A glycine just after a proline, in a loop of bacterial phosphoheptose isomerase, was the most distinctive residue of this site: having no side chain, it left the backbone open to a partner. Nearby lay a helical surface with valines bordered by charged residues.

Target sequence: MNPNSRDKTALLFQRYPCLAPLAGVLTAATEAVVRCHVRDGLVLLCGNGGSAADAAHISGEWLKGFLSQRPPLPGQAAALARELGDAPLAARLQRGLRAVNLCEASSIITATANDLGPELIFAQQVFALGRPGDILIGLSTSGNAENVTRAMQTARATGLTTIGFTGARPGRMDPFCDLLFKVPETETYRVQELHLPLYHALCALVEAACFGT

Starting minibinder, 74 residues: SRDEPYDYIFDNGFLDVYQDFKFLYDLRYKGKGKEITEEELEKLFEKTAKALGIDANEPKAKKALEFFKELFLQ

Predicted structure:
């Protein structure tokens, strides 16, 4: 696979011509995530079922090297080597983007669902963690998942940029997304099959921009 | 889509050098809540340009600095 960002975008649309209309959204989302990273901002992710697995996948590709090594910068390497007491070990760490998958915090999920309501399991974490200039990425194949919609609404209310991944049909989430990847499928598993190549491309483009050539 | 200033910053290795200087700057202040000022951002940019052998006064570098400020200062 070609590591060049331009080639990765071309390969995406060669393999998935039906996604080509989303090129502008892909560019805008890449720029939004890069701006967030440059400002030391946080990217929050949420979704249900298979879309929760997608949120985990995206966050993992950002927390460490995806297509390239992201070694510590010289000042970081020196600081890490000093505290770890082992320069080779410190050098094995990789730089990441500050990404948090909200689907994995089981204690806050169950407490929120029990005490406040199941529709708030992601919104509560967005309200607690998000700051102006941060990003929420929400994945909902139907676009109608209430807990994702409430998180998007909460993110907008508190100054976060919202990025959505949905299917072809109009969804309740749509008006609350600043950027929206609306793929041309309606069945849940088919929508998720098209989300995957899109967010791989997003992760690759963000990696190339934020962590070098 | 992003054009010349974005590519200038990211194609020249500028971001890496800047972020390492910023890391050391932030480490010095150790959570005192000091936000970077416009003057400090300009100094870090100039320091970064110097480290890379880039003339900070050339037109492309000046345009890149203004774009860079938009990323940080909004």
């Amino acid at each position: 696979m070609n590591p060049n960002s331009r080639d990765k975008t071309a390969l995406l649309f060669q393999r998935y011509p039906c996604l080509a209309p989303l090129a502008g959204v892909l560019t805008a989302a890449t720029e939004a995530v890069v701006r967030c990273h440059v400002r030391d901002g946080l990217v929050l992710l949420c979704g249900n079922g298979g879309s929760a697995a997608d949120a985990a996948h995206i966050s993992g590709e950002w927390l460490k090297g995806f297509l390239s090594q992201r070694p510590p910068l010289p000042g970081q390497a020196a600081a890490l080597a000093r505290e770890l007491g082992d320069a080779p070990l410190a050098a094995r760490l990789q730089r990441g983007l500050r990404a948090v998958n909200l689907c994995e915090a089981s204690s806050i999920i169950t407490a929120t669902a029990n005490d406040l309501g199941p529709e708030l399991i992601f919104a509560q974490q967005v309200f607690a963690l998000g700051r102006p200039g941060d990003i929420l990425i929400g994945l909902s194949t139907s676009g109608n998942a209430e807990n994702v919609t409430r998180a998007m609404q909460t993110a907008r209310a508190t100054g976060l940029t919202t990025i959505g991944f949905t299917g072809a049909r109009p969804g309740r989430m749509d008006p609350f997304c600043d950027l929206l990847f609306k793929v041309p499928e309606t069945e849940t598993y088919r929508v998720q099959e098209l989300h995957l190549p899109l967010y791989h491309a997003l992760c690759a483009l963000v990696e190339a921009a934020c962590f070098g050539t | 889509s992003r054009d010349e200033p974005y590519d200038y910053i990211f194609d020249n290795g500028f971001l890496d050098v800047y972020q390492d200087f910023k890391f050391l700057y932030d480490l010095r202040y150790k959570g005192k809540g000091k936000e970077i000022t416009e003057e400090e951002l300009e100094k870090l940019f100039e320091k970064t340009a110097k480290a890379l052998g880039i003339d900070a006064n050339e037109p492309k570098a000046k345009k890149a600095l203004e774009f860079f400020k938009e990323l940080f200062l909004q």

All structures and effects on binding described here were computed, not measured. Each design was made from the best one so far, the baseline, and compared with it.

The first design combined D20H and F23Q in binder helix 2. Asp20 had rested against the target's Leu73 and Pro74 and hydrogen-bonded to the backbone of Gly75 and Gln76, while Phe23 had covered Gly75, Gln76 and Ala79. The model rated this design less likely to bind and could not place it reliably. Either mutation could have loosened the hold on the target loop.

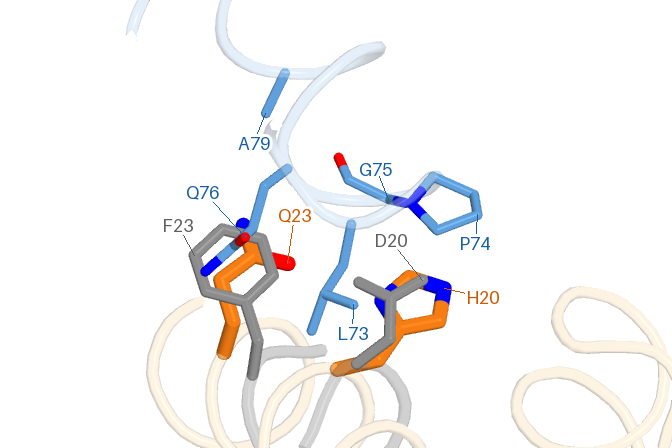
D20H and F23Q, with old side chains in gray, new ones in orange, and target Leu73, Pro74, Gly75, Gln76 and Ala79 in blue. Here and below, any dashes link polar atoms that lie close in one sampled model; only those that persist from model to model count as bonds in the text.

Next came F10R, K22N, K63A and F68L. Phe10 had touched target Val34 and Ala209, Lys22 had formed a salt bridge with Asp40, and Phe68 had met Val38; Lys63 had no stable contact. Binding became less likely by the model, and the pose was uncertain. Lost packing or the lost charge pair may have been responsible.

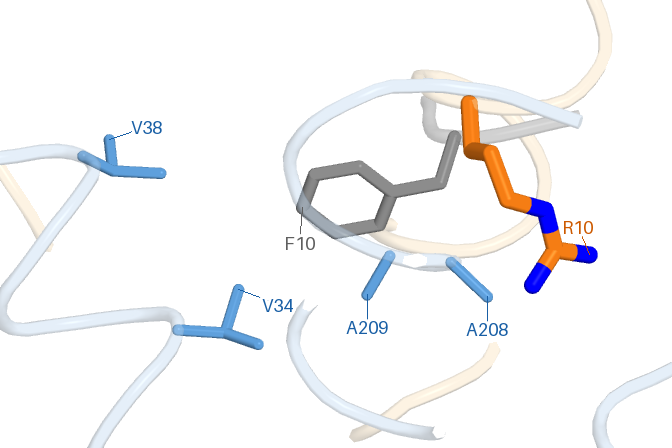
F10R, laid onto the baseline pose, near target Val34, Val38 and Ala209.

Another design carried Q19M, D20K, F72H and Q74Y. Gln19 had hydrogen-bonded to target His37, Asp20 had held the loop, and Phe72 and Gln74 had only grazed target Arg39. It came out less likely to bind, with no dependable placement in the model. Methionine and lysine probably could not reproduce the original hydrogen bonds.

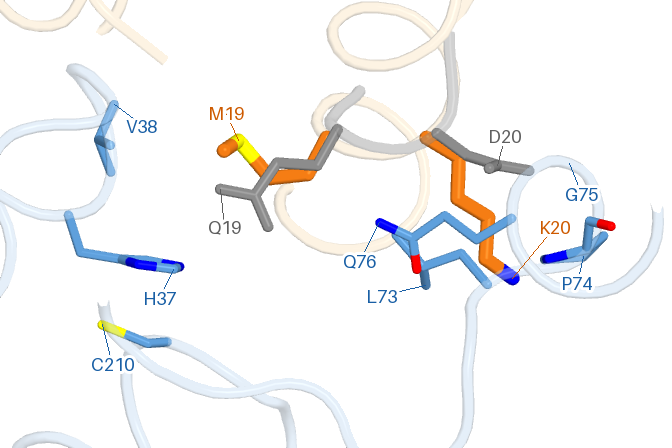
Q19M and D20K, overlaid on the baseline pose, with target His37, Val38 and Leu73 through Gln76.

Y6M, L15D, D16V and D20L were tried together. Besides Asp20's loop contacts, these involved Tyr6 against target Glu31 and Val34, Leu15 against Val38 and Cys210, and Asp16, which touched Leu73 and paired with Arg95. The prediction was for less likely binding, without a settled pose. A carboxylate on a hydrophobic patch and the removal of a salt bridge were both plausible costs.

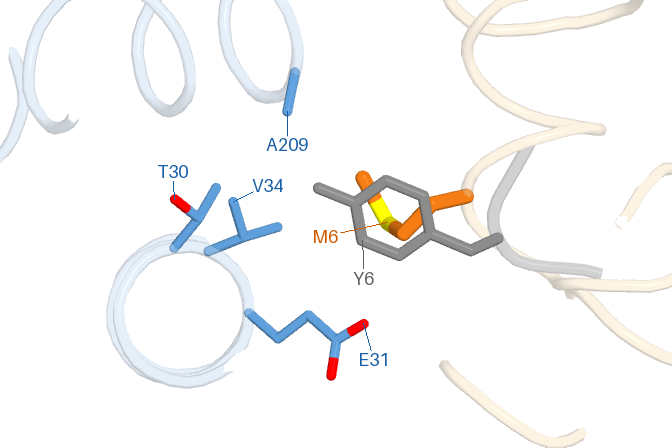
Y6M, superimposed on the baseline pose, beside target Glu31, Val34 and Ala209.

The following design contained R2G, D20Y, L24Y and F72W. Asp20 and Leu24 had both met target Gly75, while Arg2 had brushed Glu31 and Phe72 had brushed Arg39. The model judged it less likely to bind and left its position unresolved. Two tyrosines may have been too bulky so close to the loop backbone.

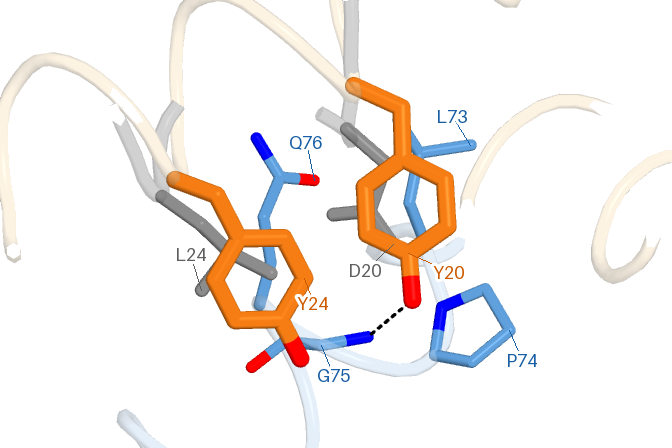
D20Y and L24Y with target Leu73, Pro74, Gly75 and Gln76.

Y6T, Q19N, D20G and Q74E shortened the binder side chains that met target Glu31 and Val34, His37, and the loop, respectively, and made the residue grazing Arg39 acidic. This design was predicted less likely to bind, and no trustworthy complex emerged. The shorter residues perhaps failed to reach their partners, and glycine may also have destabilized helix 2.

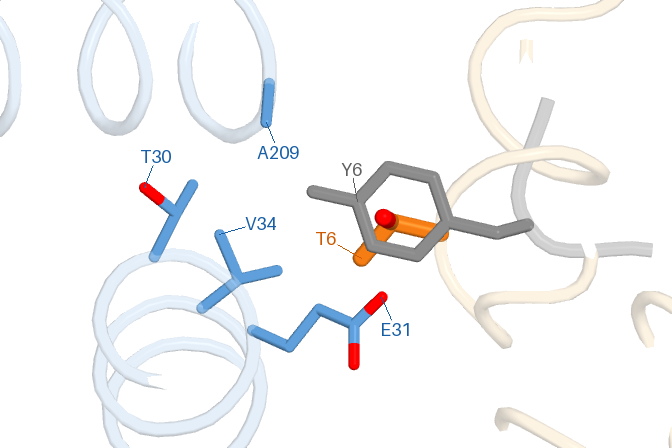
Y6T, laid onto the baseline pose, near target Thr30, Glu31 and Val34.

Q19M and D20Q changed just the residues that hydrogen-bonded to target His37 and the loop backbone. By the model, the pair made binding less likely, with no clear pose. Glutamine can accept hydrogen bonds, but it is longer than aspartate and neutral, so polarity alone may not have sufficed. Q19M could equally have contributed.

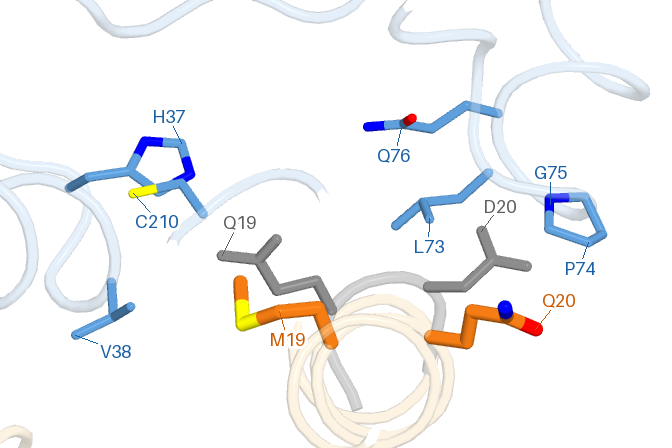
D20Q and Q19M with target His37, Val38, Gly75 and Gln76.

D20F and F68M replaced the loop-contacting aspartate and the helix 4 ring that lay against target Val38. The result was a lower predicted likelihood of binding and an uncertain placement. A phenylalanine side chain cannot make aspartate's hydrogen bonds, which offered one explanation.

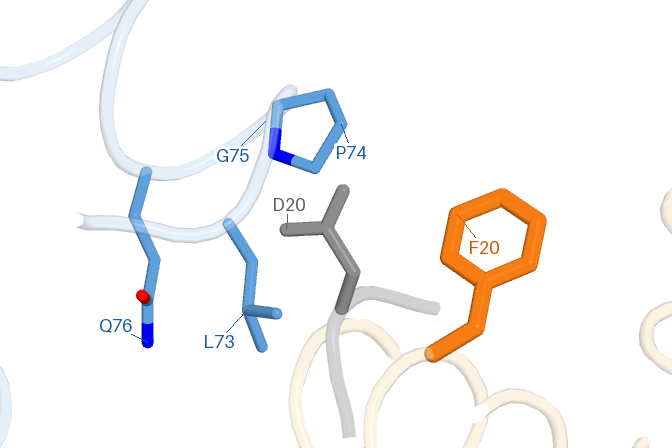
D20F, overlaid on the baseline pose, beside target Leu73 through Gln76.

Then came L15Y, D20G, F23L and F72D. Leu15 had sat against target Val38 and Cys210, Asp20 and Phe23 around Gly75 and Gln76, and Phe72 at the fringe of Arg39. The model found binding less likely and gave no firm pose. Crowding at position 15 or reduced coverage of the loop could have accounted for it.

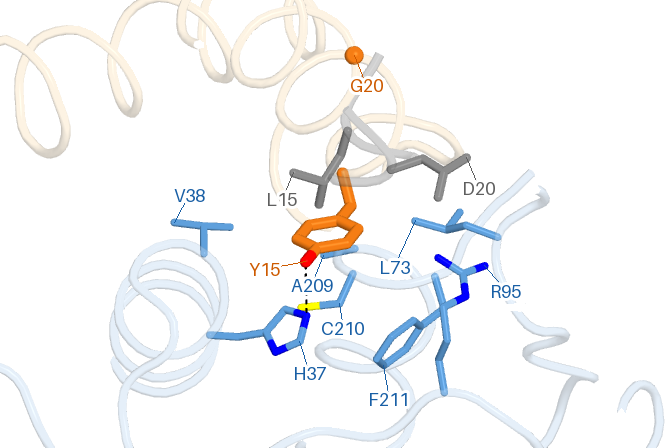
L15Y and D20G with target Val38, Leu73, Arg95 and Cys210.

F23Q was also tested alone, removing the ring that covered target Gly75, Gln76 and Ala79. This design was less likely to bind in the model, which could not position it with confidence. A flat, nonpolar face probably suited that shallow surface better than a flexible amide. The starting design remained the baseline, with none of the mutations so far retained.

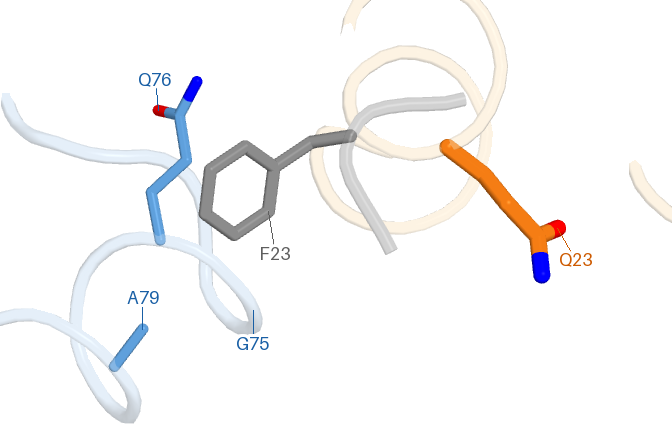
F23Q, superimposed on the baseline pose, with target Gly75, Gln76 and Ala79.

Q19Y and K22R altered the glutamine hydrogen-bonded to target His37 and the lysine paired with Asp40. The model rated this design far more likely to bind, and it became the baseline. Tyr19 kept a hydrogen bond to His37 and added packing against His37 and Val38, while Arg22 lay against Asp40 without the salt bridge.

The binder also shifted. Its Asp3 gained salt bridges with target Arg35 and Arg39, its Tyr6 moved from Val34 to Val38, and its Leu71 left Arg35 and Val38. Tyrosine's combination of ring and hydroxyl plausibly helped, but its effect could not be separated from that of K22R.

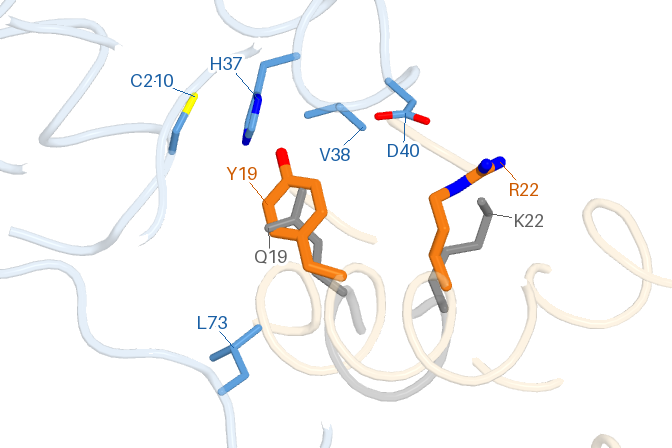
Q19Y and K22R with target His37, Val38 and Asp40.

On that baseline, F10R replaced the helix 1 ring touching target Val34 and Ala209. Predicted binding became more likely, and the mutation was kept. Arg10 still leaned on Val34 and formed a salt bridge with Glu31, although it approached the like charge of target Arg35. Its aliphatic stem and charged tip apparently suited this border between nonpolar and acidic surface. The earlier loss involving F10R therefore probably reflected its companion mutations or the different baseline.

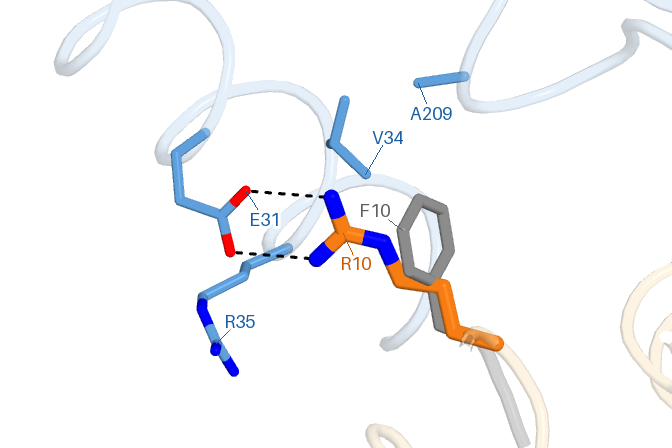
F10R with target Glu31, Val34, Arg35 and Ala209.

S1G, R2K, Y18L and D26N followed. Ser1 had no lasting contact, and Arg2 had skimmed target Arg39. Tyr18 had packed against Val38 and hydrogen-bonded to its backbone, while Asp26 had sat near the similarly charged Asp40. By the model this design was less likely to bind, so it was dropped.

Gly1 only brushed target Glu31, and the other new residues made no stable contact. In a shifted pose, binder Tyr6 gained Val34 and a hydrogen bond to the Ala209 backbone, and binder Phe68 reached Val38. However, target Arg39 lost its contacts with Asp3 and Tyr6, and Arg35 lost its salt bridge with Asp7. These losses may have outweighed any relief of repulsion at position 26.

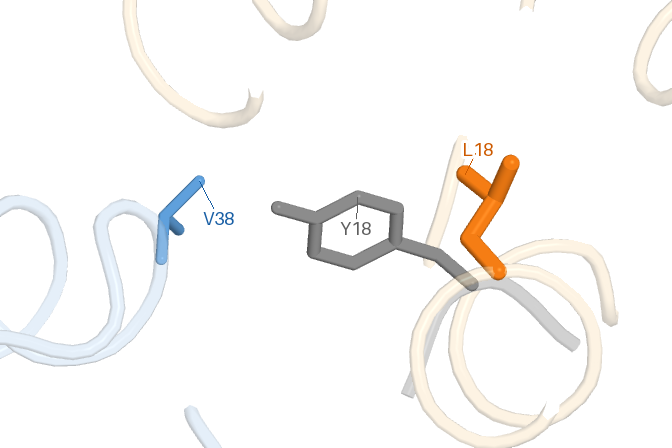
Y18L beside target Val38.

R10L and A51K changed the arginine contacting target Glu31 and Val34 and a helix 3 alanine resting on Pro74. Together they made binding less likely in the model, and the baseline stood. Leu10 touched Val38 instead, Lys51 stayed on Pro74, and binder Asp3 lost its salt bridge with Arg35. Like phenylalanine, leucine could not pair with Glu31, a likely cost, though A51K may have shared the blame.

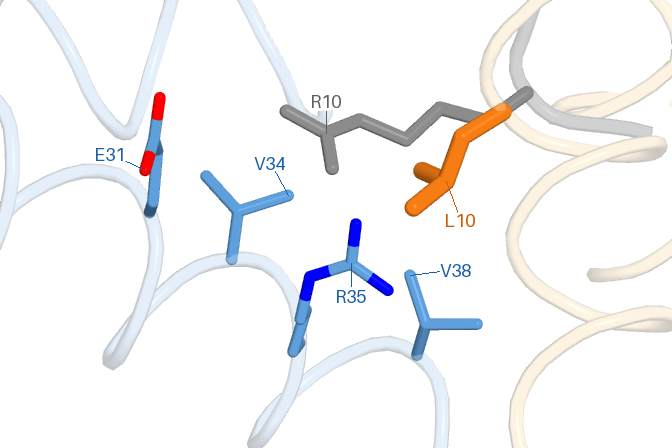
R10L with target Glu31, Val34, Arg35 and Val38.

Another design combined D3E, F14L, Y18L and E40Q. Asp3 had paired with target Arg35 and Arg39, and Tyr18 had engaged Val38; binder Phe14 and Glu40 had no persistent target contact. The model found it more likely to bind, and all four mutations were carried forward.

Glu3, Leu14 and Gln40 made no stable contact, and Leu18 scarcely reached Val38. Elsewhere, binder Tyr19 gained packing against Leu73 and a hydrogen bond to the Cys210 backbone, and Arg10 was no longer close to target Arg35. These indirect changes may have helped, but the mutated residues' own contacts did not explain the gain. Y18L had now appeared in both a losing and a winning design, leaving its own effect unclear.

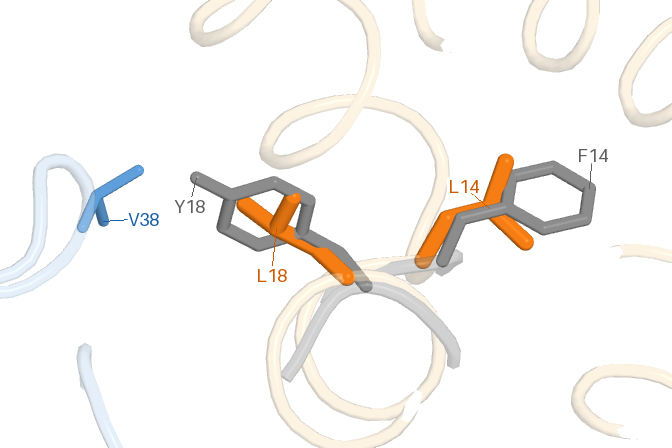
Y18L and F14L with target Val38.

That design was the best overall and, by the model, far more likely to bind than the start, with a confidently predicted interface. It carried D3E, F10R, F14L, Y18L, Q19Y, K22R and E40Q.

Final sequence: SREEPYDYIRDNGLLDVLYDFRFLYDLRYKGKGKEITEEQLEKLFEKTAKALGIDANEPKAKKALEFFKELFLQ

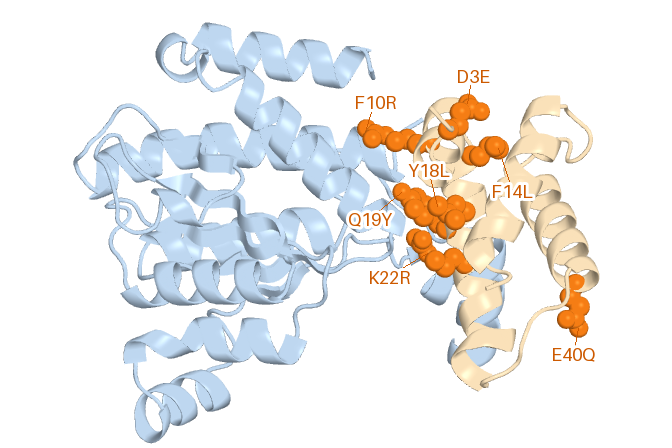
The whole final complex, with the target in pale blue, the binder in pale orange, and side chains that differ from the start as orange spheres.

Overall, the predictions favored a binder whose helix 2 held the target's glycine loop, with Asp20 hydrogen-bonding to the backbone, aromatic Phe23 and Leu24 covering Gly75, and Ala51 and Leu52 from helix 3 meeting Pro74. The favored designs also kept hydrophobic Leu15 on target Val38 and acidic Asp16 opposite Arg95. The largest predicted gain came jointly from Tyr19 beside target His37 and Arg22 beside Asp40. On helix 1, the model preferred arginine at position 10, spanning target Val34 and Glu31, accompanied by Tyr6 against Val38 and Arg39 and by Asp7 paired with Arg35.

The predictions argued against glutamine at position 23 and, less directly, against a purely hydrophobic residue at 10. Every design that replaced Asp20 was also modelled as less likely to bind, which made keeping it the prudent choice, although it was never mutated alone.